A leucine on a β-strand, its backbone free to pair with another chain and its side chain facing a helix, was the most distinctive residue of this site on (4S)-4-hydroxy-5-phosphonooxypentane-2,3-dione isomerase. The binder was a nanobody. All structures were computer models, and every binding outcome was predicted from them rather than measured.

Target sequence: MRTGTMRTLHAEFTAKPGCAEEIAERLAEYGRSVRAEPGNVIFAPNRREDDPDRFFVFEAYADEEAFQTHLAAPYGGPFNEALGPLIREPASVLTLLTPVE

Starting nanobody: QVQLVESGGGLVQAGGSLRLSCAASGRTFNINVMGWFRQAPGKEREFVAAIRRSDGKTYYADSVKGRFTISRDNAKNTVYLQMNSLKPEDTAVYYCAALVVERYDGRLILRWYWGQGTQVTVSS

The two are predicted to dock like this:
Amino acid sequence: MRTGTMRTLHAEFTAKPGCAEEIAERLAEYGRSVRAEPGNVIFAPNRREDDPDRFFVFEAYADEEAFQTHLAAPYGGPFNEALGPLIREPASVLTLLTPVE
Amino acid sequence: QVQLVESGGGLVQAGGSLRLSCAASGRTFNINVMGWFRQAPGKEREFVAAIRRSDGKTYYADSVKGRFTISRDNAKNTVYLQMNSLKPEDTAVYYCAALVVERYDGRLILRWYWGQGTQVTVSS
């Protein structure tokens, strides 16, 4: 009898010229911290094959409380501060999803 | 669009106490979390403590649990860090930080804002 709904979302951002490899390294390190959270189910960073400067990150958390705990995590602020100068977008934009299943 | 101003840093002997304050101003309505980070010379910025706006839930780094207490005055958009039993290892620049979460048409925009920092020096 499962009654909970996972919190799912994706993030997208685009590297400034010459910045994609630094972003990939920082994102890999950040991802190791996120995946260690008890409430994280998926943290899957990817780059588009047709435009490797474009990153797409799929994320899933056990529930809304797990997601809020993730937002308060100690490594979030430092990661976002480092990411900002490297990307074309002004800030991280997350798209909330509703699981079909 | 959010400005953070820290105060309360200074020089203190080991075993002593300090209380830091951080006042938020500007578009503060959407602040989700406020907290404190610190950076010692030659080290990366590290998390100290945070408080969630919605319910006041607190979070602490293991290195400060039991010695530091974060609290908030909701009316003043101010957070405090009470630092007791200070050790030389607590010497750092302490930065206030705020996570602002804005909702736009089914999206969340996450913005982190940082203060300019306040020096805490703990002498042996």

Numbering ran sequentially along each chain, not by an antibody scheme. The leucine was the target's L94, in the strand that the nanobody's CDR3 ran alongside. CDR1 and CDR2 met a helix spanning the target's E65 to A72, while framework residues covered its P74 to E81. Each trial was compared with the template, meaning the best design up to that point. All swaps were in the binder.

## Trial 1: R52T

R52T, in CDR2, was predicted to stabilize the complex and entered the template. The arginine had formed a salt bridge with the target's E65, whereas threonine held no lasting contact. Elsewhere, the binder's Y59, Y104 and R107 gained contacts with the target's T69, P90 and E12, respectively, although L108 left F67 and L110 lost a backbone hydrogen bond to S92. The bridge may have been dispensable because the binder's K57 also paired with E65.

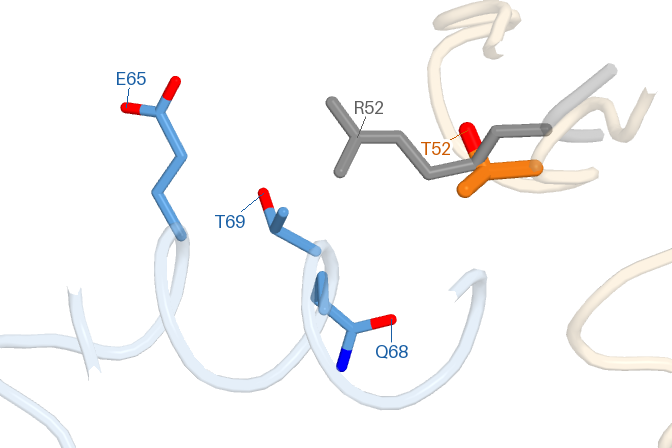
R52T near the target's E65, Q68 and T69, with the old side chain gray, the new one orange and target residues blue. Only one of the repeated predictions is pictured each time, with dashes for its possible hydrogen bonds; the text counts only contacts that most of the models share.

## Trial 2: N32H/Y59R

N32H/Y59R came out behind in the prediction. In CDR1, N32 had only grazed the target's Q68 and L71, while Y59 in CDR2 had rested on T69 and A72. The variant could not be placed reliably, so its contacts were unknown, and neither swap could be singled out.

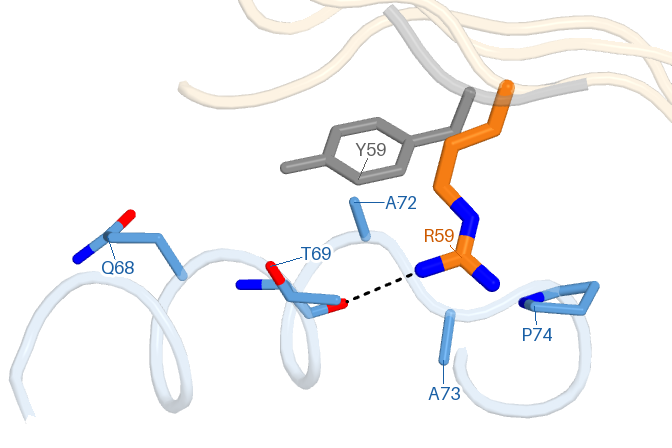
Y59R beside the target's T69, A72 and P74.

## Trial 3: L99E/R107S

Predicted affinity fell with L99E/R107S, both in CDR3. Glutamate still lay against the target's L71, but brought a charge to a nonpolar contact. Serine kept the hydrogen bond to the target's T95 without arginine's bridge to E12 or its packing on V93. The binder's Y59 also left T69. Either swap could have been responsible.

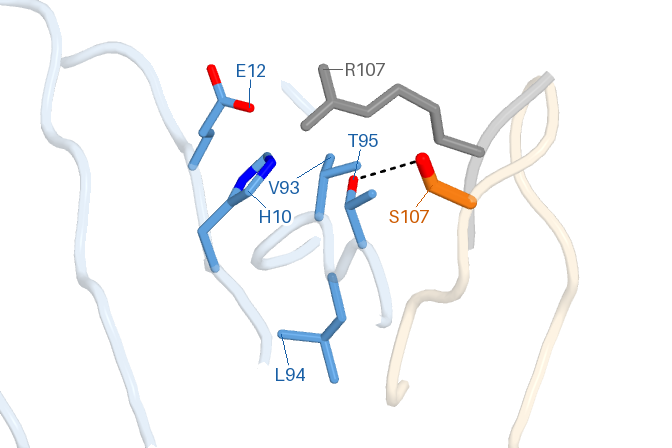
R107S with the target's E12, V93 and T95.

## Trial 4: Y59T

Y59T was expected to be a weaker binder. The tyrosine ring had covered the target's T69 and A72, but threonine merely brushed A72. A new hydrogen bond from the binder's K57 to T69 apparently did not compensate, suggesting that this part of the helix suited a broad side chain with some reach.

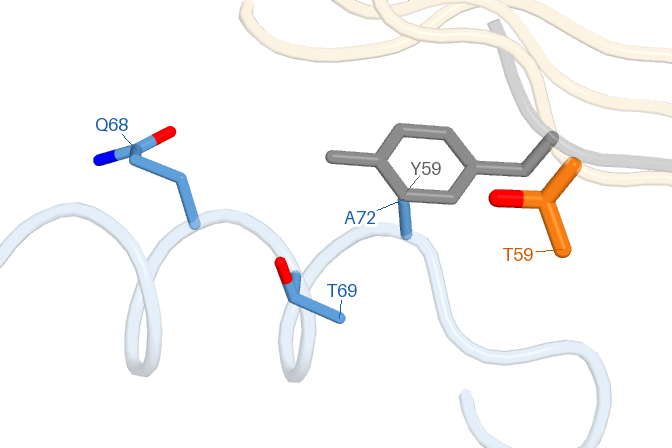
Y59T opposite the target's Q68, T69 and A72.

## Trial 5: I109E

I109E, in CDR3, was inferior by the score. Isoleucine had lain across the target's A91, S92 and V93, where glutamate found no stable partner. Neighboring contacts shifted too: the binder's R103 and G106 reached L96, R103 approached the like-charged R7, and Y104 and R107 lost contacts. A carboxylate was probably a poor match for this largely nonpolar patch.

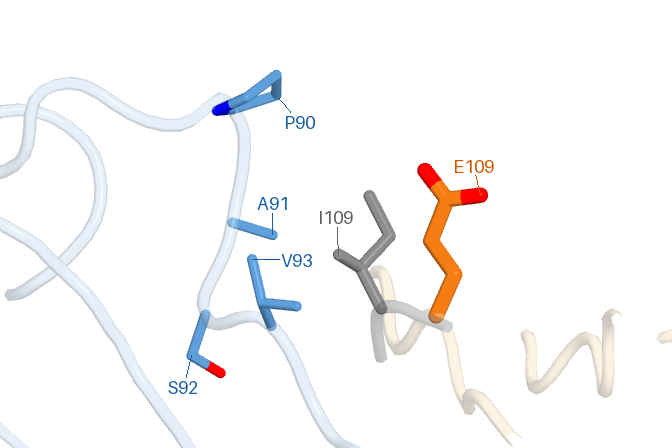
I109E alongside the target's P90, A91, S92 and V93.

## Trial 6: W112F

W112F was predicted to destabilize the complex severely. This CDR3 tryptophan had leaned on the target's G76, G77 and N80, and with phenylalanine the model found no dependable binding arrangement. An aromatic ring alone seemed insufficient. The lost ring NH, a hydrogen-bond donor, was one possible reason, though no such bond had been seen.

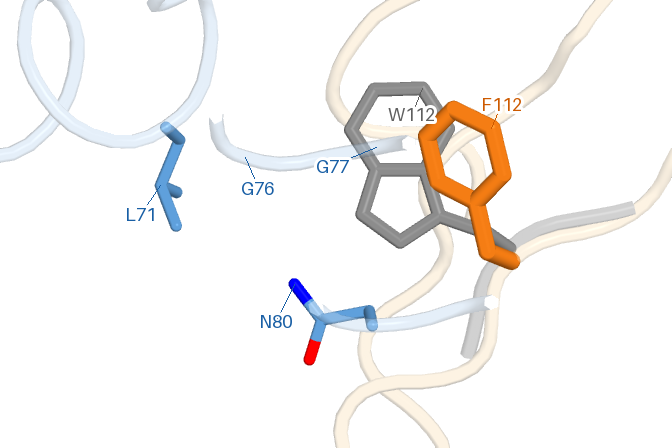
W112F facing the target's G76, G77 and N80.

## Trial 7: A50I/I109W

A50I/I109W came out far behind in the prediction. A50 in CDR2 had only skimmed the target's A72, while I109 had covered A91 to V93. Both replacements added bulk, so crowding was plausible, but the modeled complex was too uncertain to locate the problem.

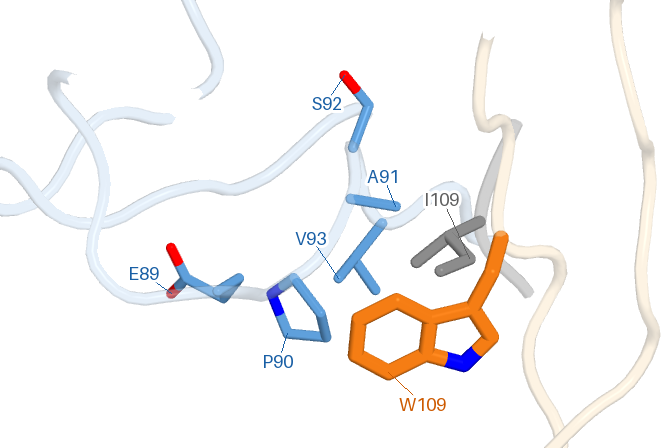
I109W near the target's P90, A91, S92 and V93.

## Trial 8: R107N

Predicted affinity fell steeply with R107N, and the binder's placement became uncertain. Asparagine lacked the charge and length with which arginine had engaged the target's E12, V93 and T95. That could not be the whole explanation, since the design with serine here in trial 3 had suffered less.

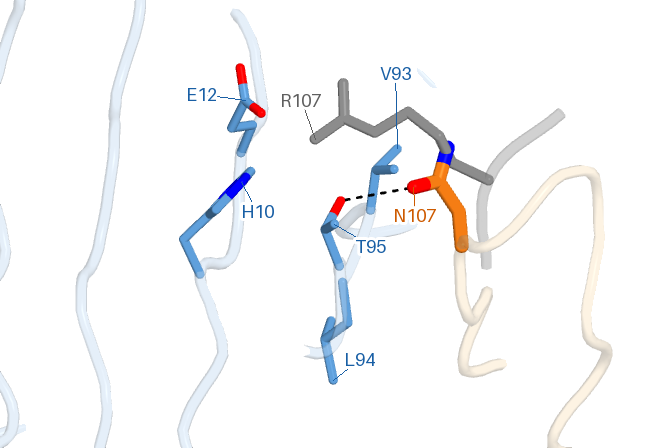
R107N by the target's E12, V93 and T95.

## Trial 9: I109L

I109L was expected to be a stronger binder and was carried forward. Leucine touched only the target's V93, where isoleucine had also reached A91 and S92. The binder's L108 gained packing against L94, while R107 lost its hydrogen bond to T95. Moving the side-chain branch away from the backbone may have let CDR3 settle better along the strand.

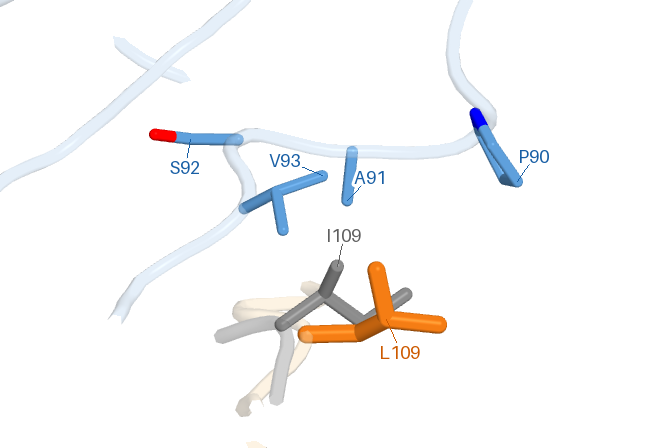
I109L next to the target's A91, S92 and V93.

## Trial 10: L109V/W112R

L109V/W112R was far inferior by the score, with no trustworthy model of the interface. Valine shortened the side chain that had met the target's V93, and arginine put a charge where tryptophan had lain on G76, G77 and N80. Their effects could not be separated.

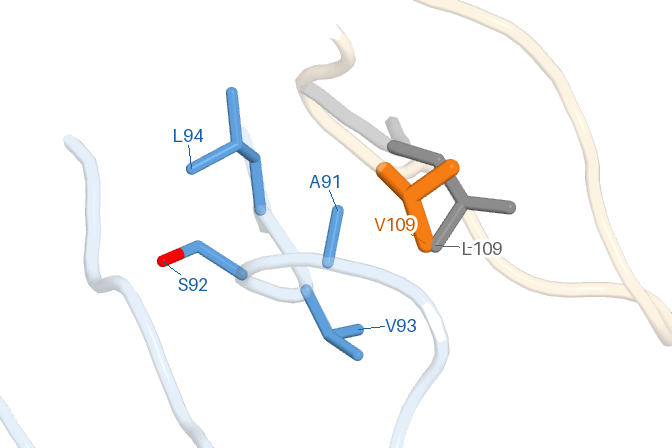
L109V with the target's S92, V93 and L94.

## Trial 11: V101I

Predicted affinity rose with V101I, which joined the template. This CDR3 valine had made no consistent contact, whereas isoleucine just reached the target's L71 and L94. The binder's R111 also picked up A91, and N32 lost a hydrogen bond to Q68. The extra carbon probably began to fill the hydrophobic space between helix and strand.

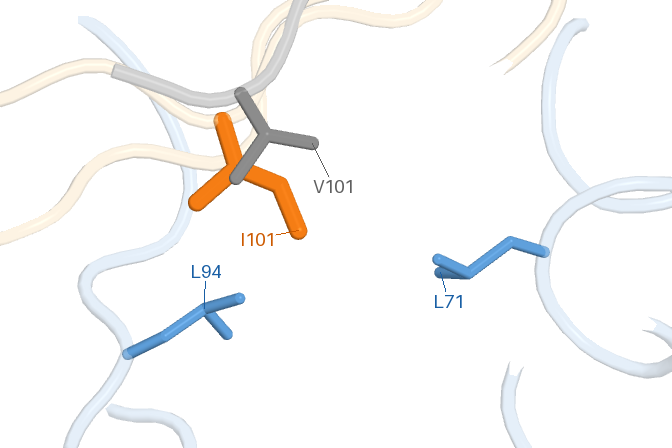
V101I near the target's L71 and L94.

## Trial 12: L108V

L108V, in CDR3, was predicted to destabilize the complex. The backbone hydrogen bond to the target's L94 survived, but leucine's packing against L94 and L96 disappeared. Despite new contacts from the binder's N32 to Q68 and Y104 to V93, valine appeared too short for this hydrophobic surface.

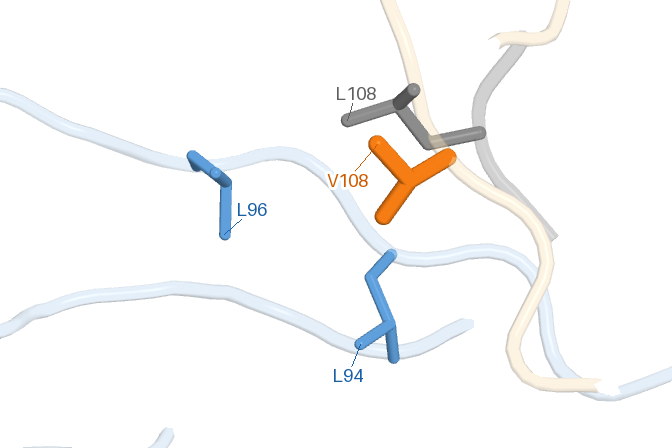
L108V opposite the target's L94 and L96.

## Trial 13: R111N

R111N came out about level in the prediction and was not kept. Arginine and asparagine both rested on the target's A91, suggesting that this CDR3 position needed no charge. The binder's N32 bonded to Q68, and Y104 took over from L109 on V93.

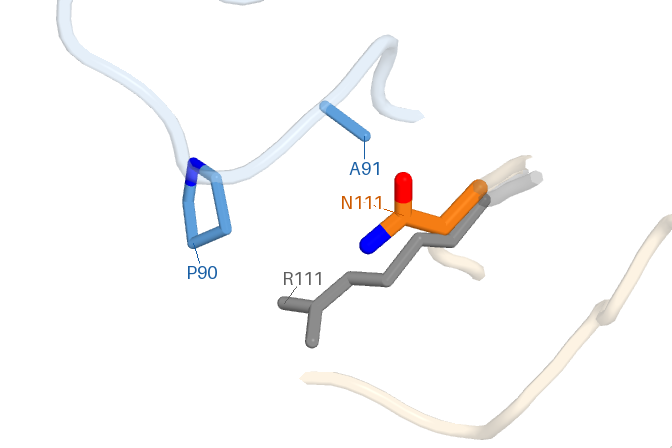
R111N beside the target's P90 and A91.

## Trial 14: W112Q

W112Q was superior by the score and became part of the template. Glutamine gave up tryptophan's contacts with the target's G76 and G77 but stayed against N80, and the binder's I101 now reached F67. Later models showed Q112 hydrogen-bonded to N80. Together with the phenylalanine result, this suggested that a neutral side chain able to hydrogen-bond mattered more here than ring area.

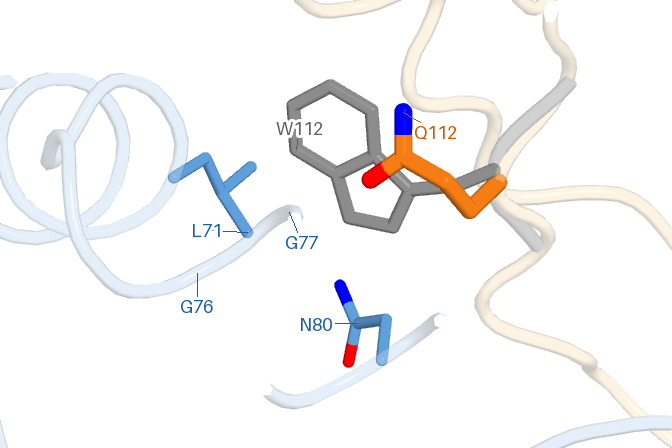
W112Q with the target's G76, G77 and N80.

## Trial 15: L99Y

L99Y was expected to be a much weaker binder. Leucine had sat against the target's L71, whereas tyrosine lay on G77 and hydrogen-bonded to its backbone. The binder's T52 also gained Q68. The ring may have fitted this space less well than a compact aliphatic side chain, despite the added hydrogen bond.

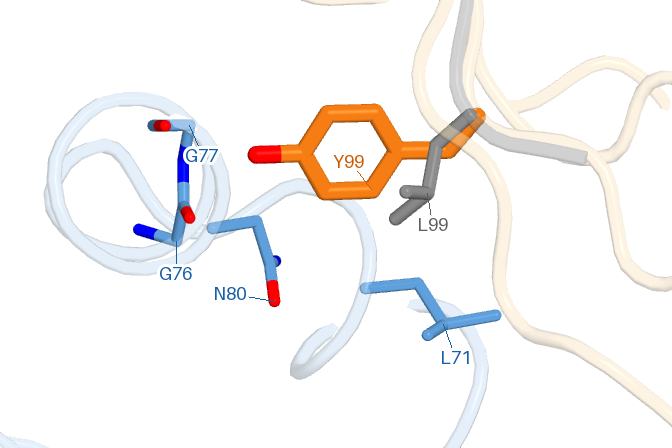
L99Y among the target's L71, G76, G77 and N80.

## Trial 16: T52N/I101V

Predicted affinity fell sharply with T52N/I101V. Threonine had lightly touched the target's Q68 and A72, and asparagine grazed only Q68. Valine lost isoleucine's packing against F67 and L94, and the binder's Y104 left P90. The result agreed with trial 11 in favoring isoleucine, though T52N may have contributed.

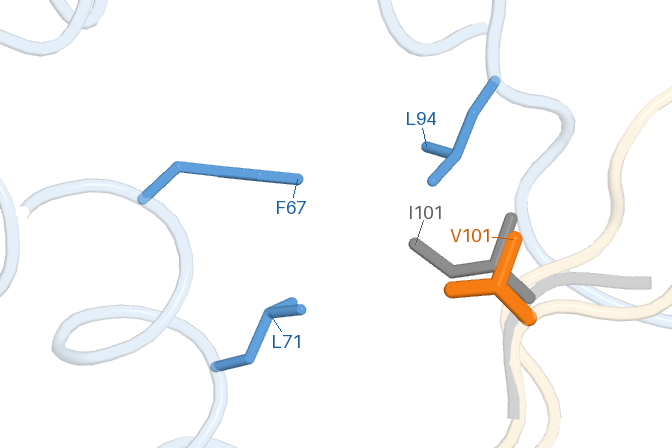
I101V near the target's F67, L71 and L94.

## Trial 17: R53W/V100T

R53W/V100T, in CDR2 and CDR3 respectively, came out ahead in the prediction, and both swaps were retained. Neither position held a persistent target contact before or after, and the only addition was the binder's T52 against Q68. The contacts did not explain the gain or show which swap produced it.

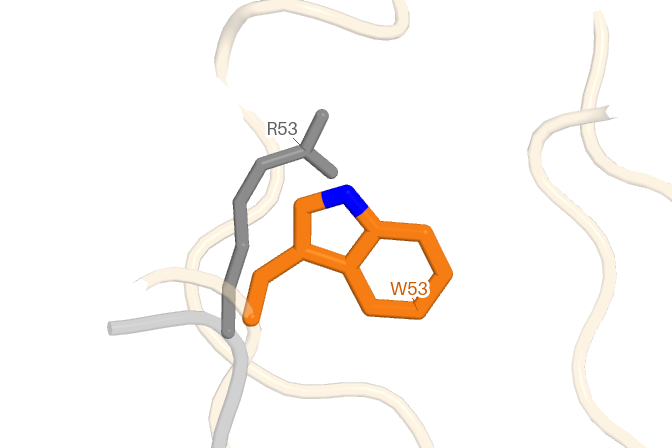
R53W, with no target residue close enough to be drawn.

## Trial 18: L110I

L110I, in CDR3, was predicted to destabilize the complex greatly. Like leucine, isoleucine bonded through its backbone to the target's S92 and lay against L94. The binder's R107 gained E12 and Q112 gained G77, but N32, T52 and I101 lost their hold on L71, Q68 and F67, respectively. Branching next to the backbone may have shifted the binder away from the helix.

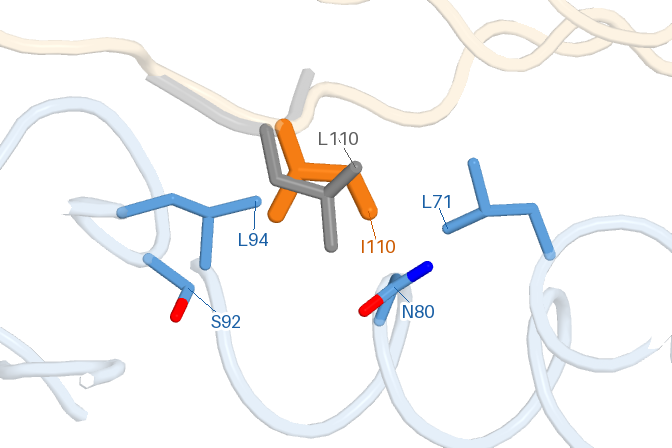
L110I with the target's L71, S92 and L94.

## Trial 19: L99Y/L108G

L99Y/L108G was far inferior by the score. This time tyrosine kept the target's L71 and added A72, while glycine preserved the backbone bond to L94 but lost the packing on L94 and L96. Among other shifts, the binder's Q112 moved from N80 to G77. Both positions had already fared poorly in single swaps, so both may have contributed.

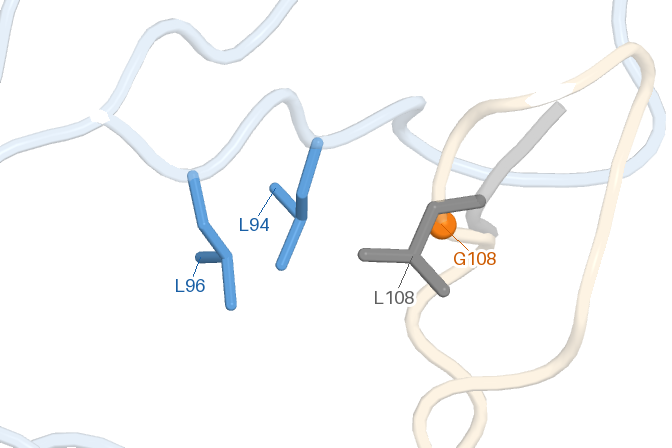
L108G facing the target's L94 and L96.

## The final design

The best design was the one from trial 17, carrying R52T/R53W/V100T/V101I/I109L/W112Q. It was expected to be a far stronger binder than the start, and its interface was modeled with confidence.

Final nanobody: QVQLVESGGGLVQAGGSLRLSCAASGRTFNINVMGWFRQAPGKEREFVAAITWSDGKTYYADSVKGRFTISRDNAKNTVYLQMNSLKPEDTAVYYCAALTIERYDGRLLLRQYWGQGTQVTVSS

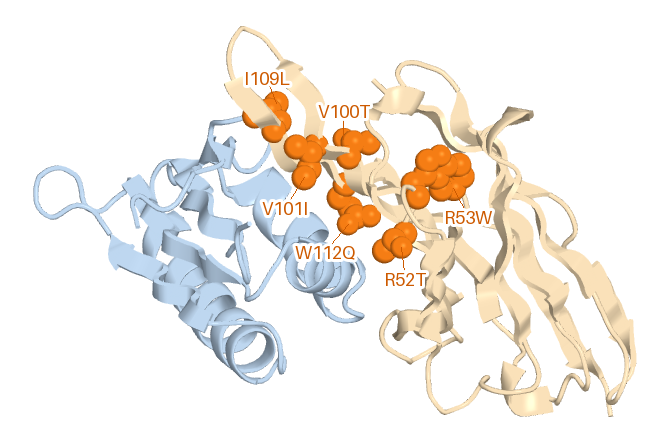
The final complex, with the target pale blue, the binder pale orange and side chains that differ from the start as orange spheres.

## What the target wanted from a binder

The predictions favored a CDR3 that paired with the target's strand, through backbone bonds from binder positions 108 and 110 to L94 and S92. Leucine was preferred at 108, 109 and 110, covering the target's V93, L94 and L96. The binder's L99 and I101 extended this aliphatic surface to the target's L71 and F67.

Around that core, the predictions favored binder residues of more varied chemistry: tyrosine at 59 over the target's T69 and A72, glutamine at 112 against N80, arginine at 107 beside V93, and threonine rather than arginine at 52. The binder's K57 and R45 formed salt bridges with E65 and E81, and its F37, F47 and W114 covered P78, P74 and G77, but none of these was varied.

The swaps to avoid, by the same predictions, were a shorter side chain at binder position 59 or 108, tyrosine at 99, asparagine at 107, glutamate at 109, isoleucine at 110 and phenylalanine at 112. Shape appeared to matter as much as hydrophobicity, since isoleucine and leucine were not interchangeable at either 109 or 110.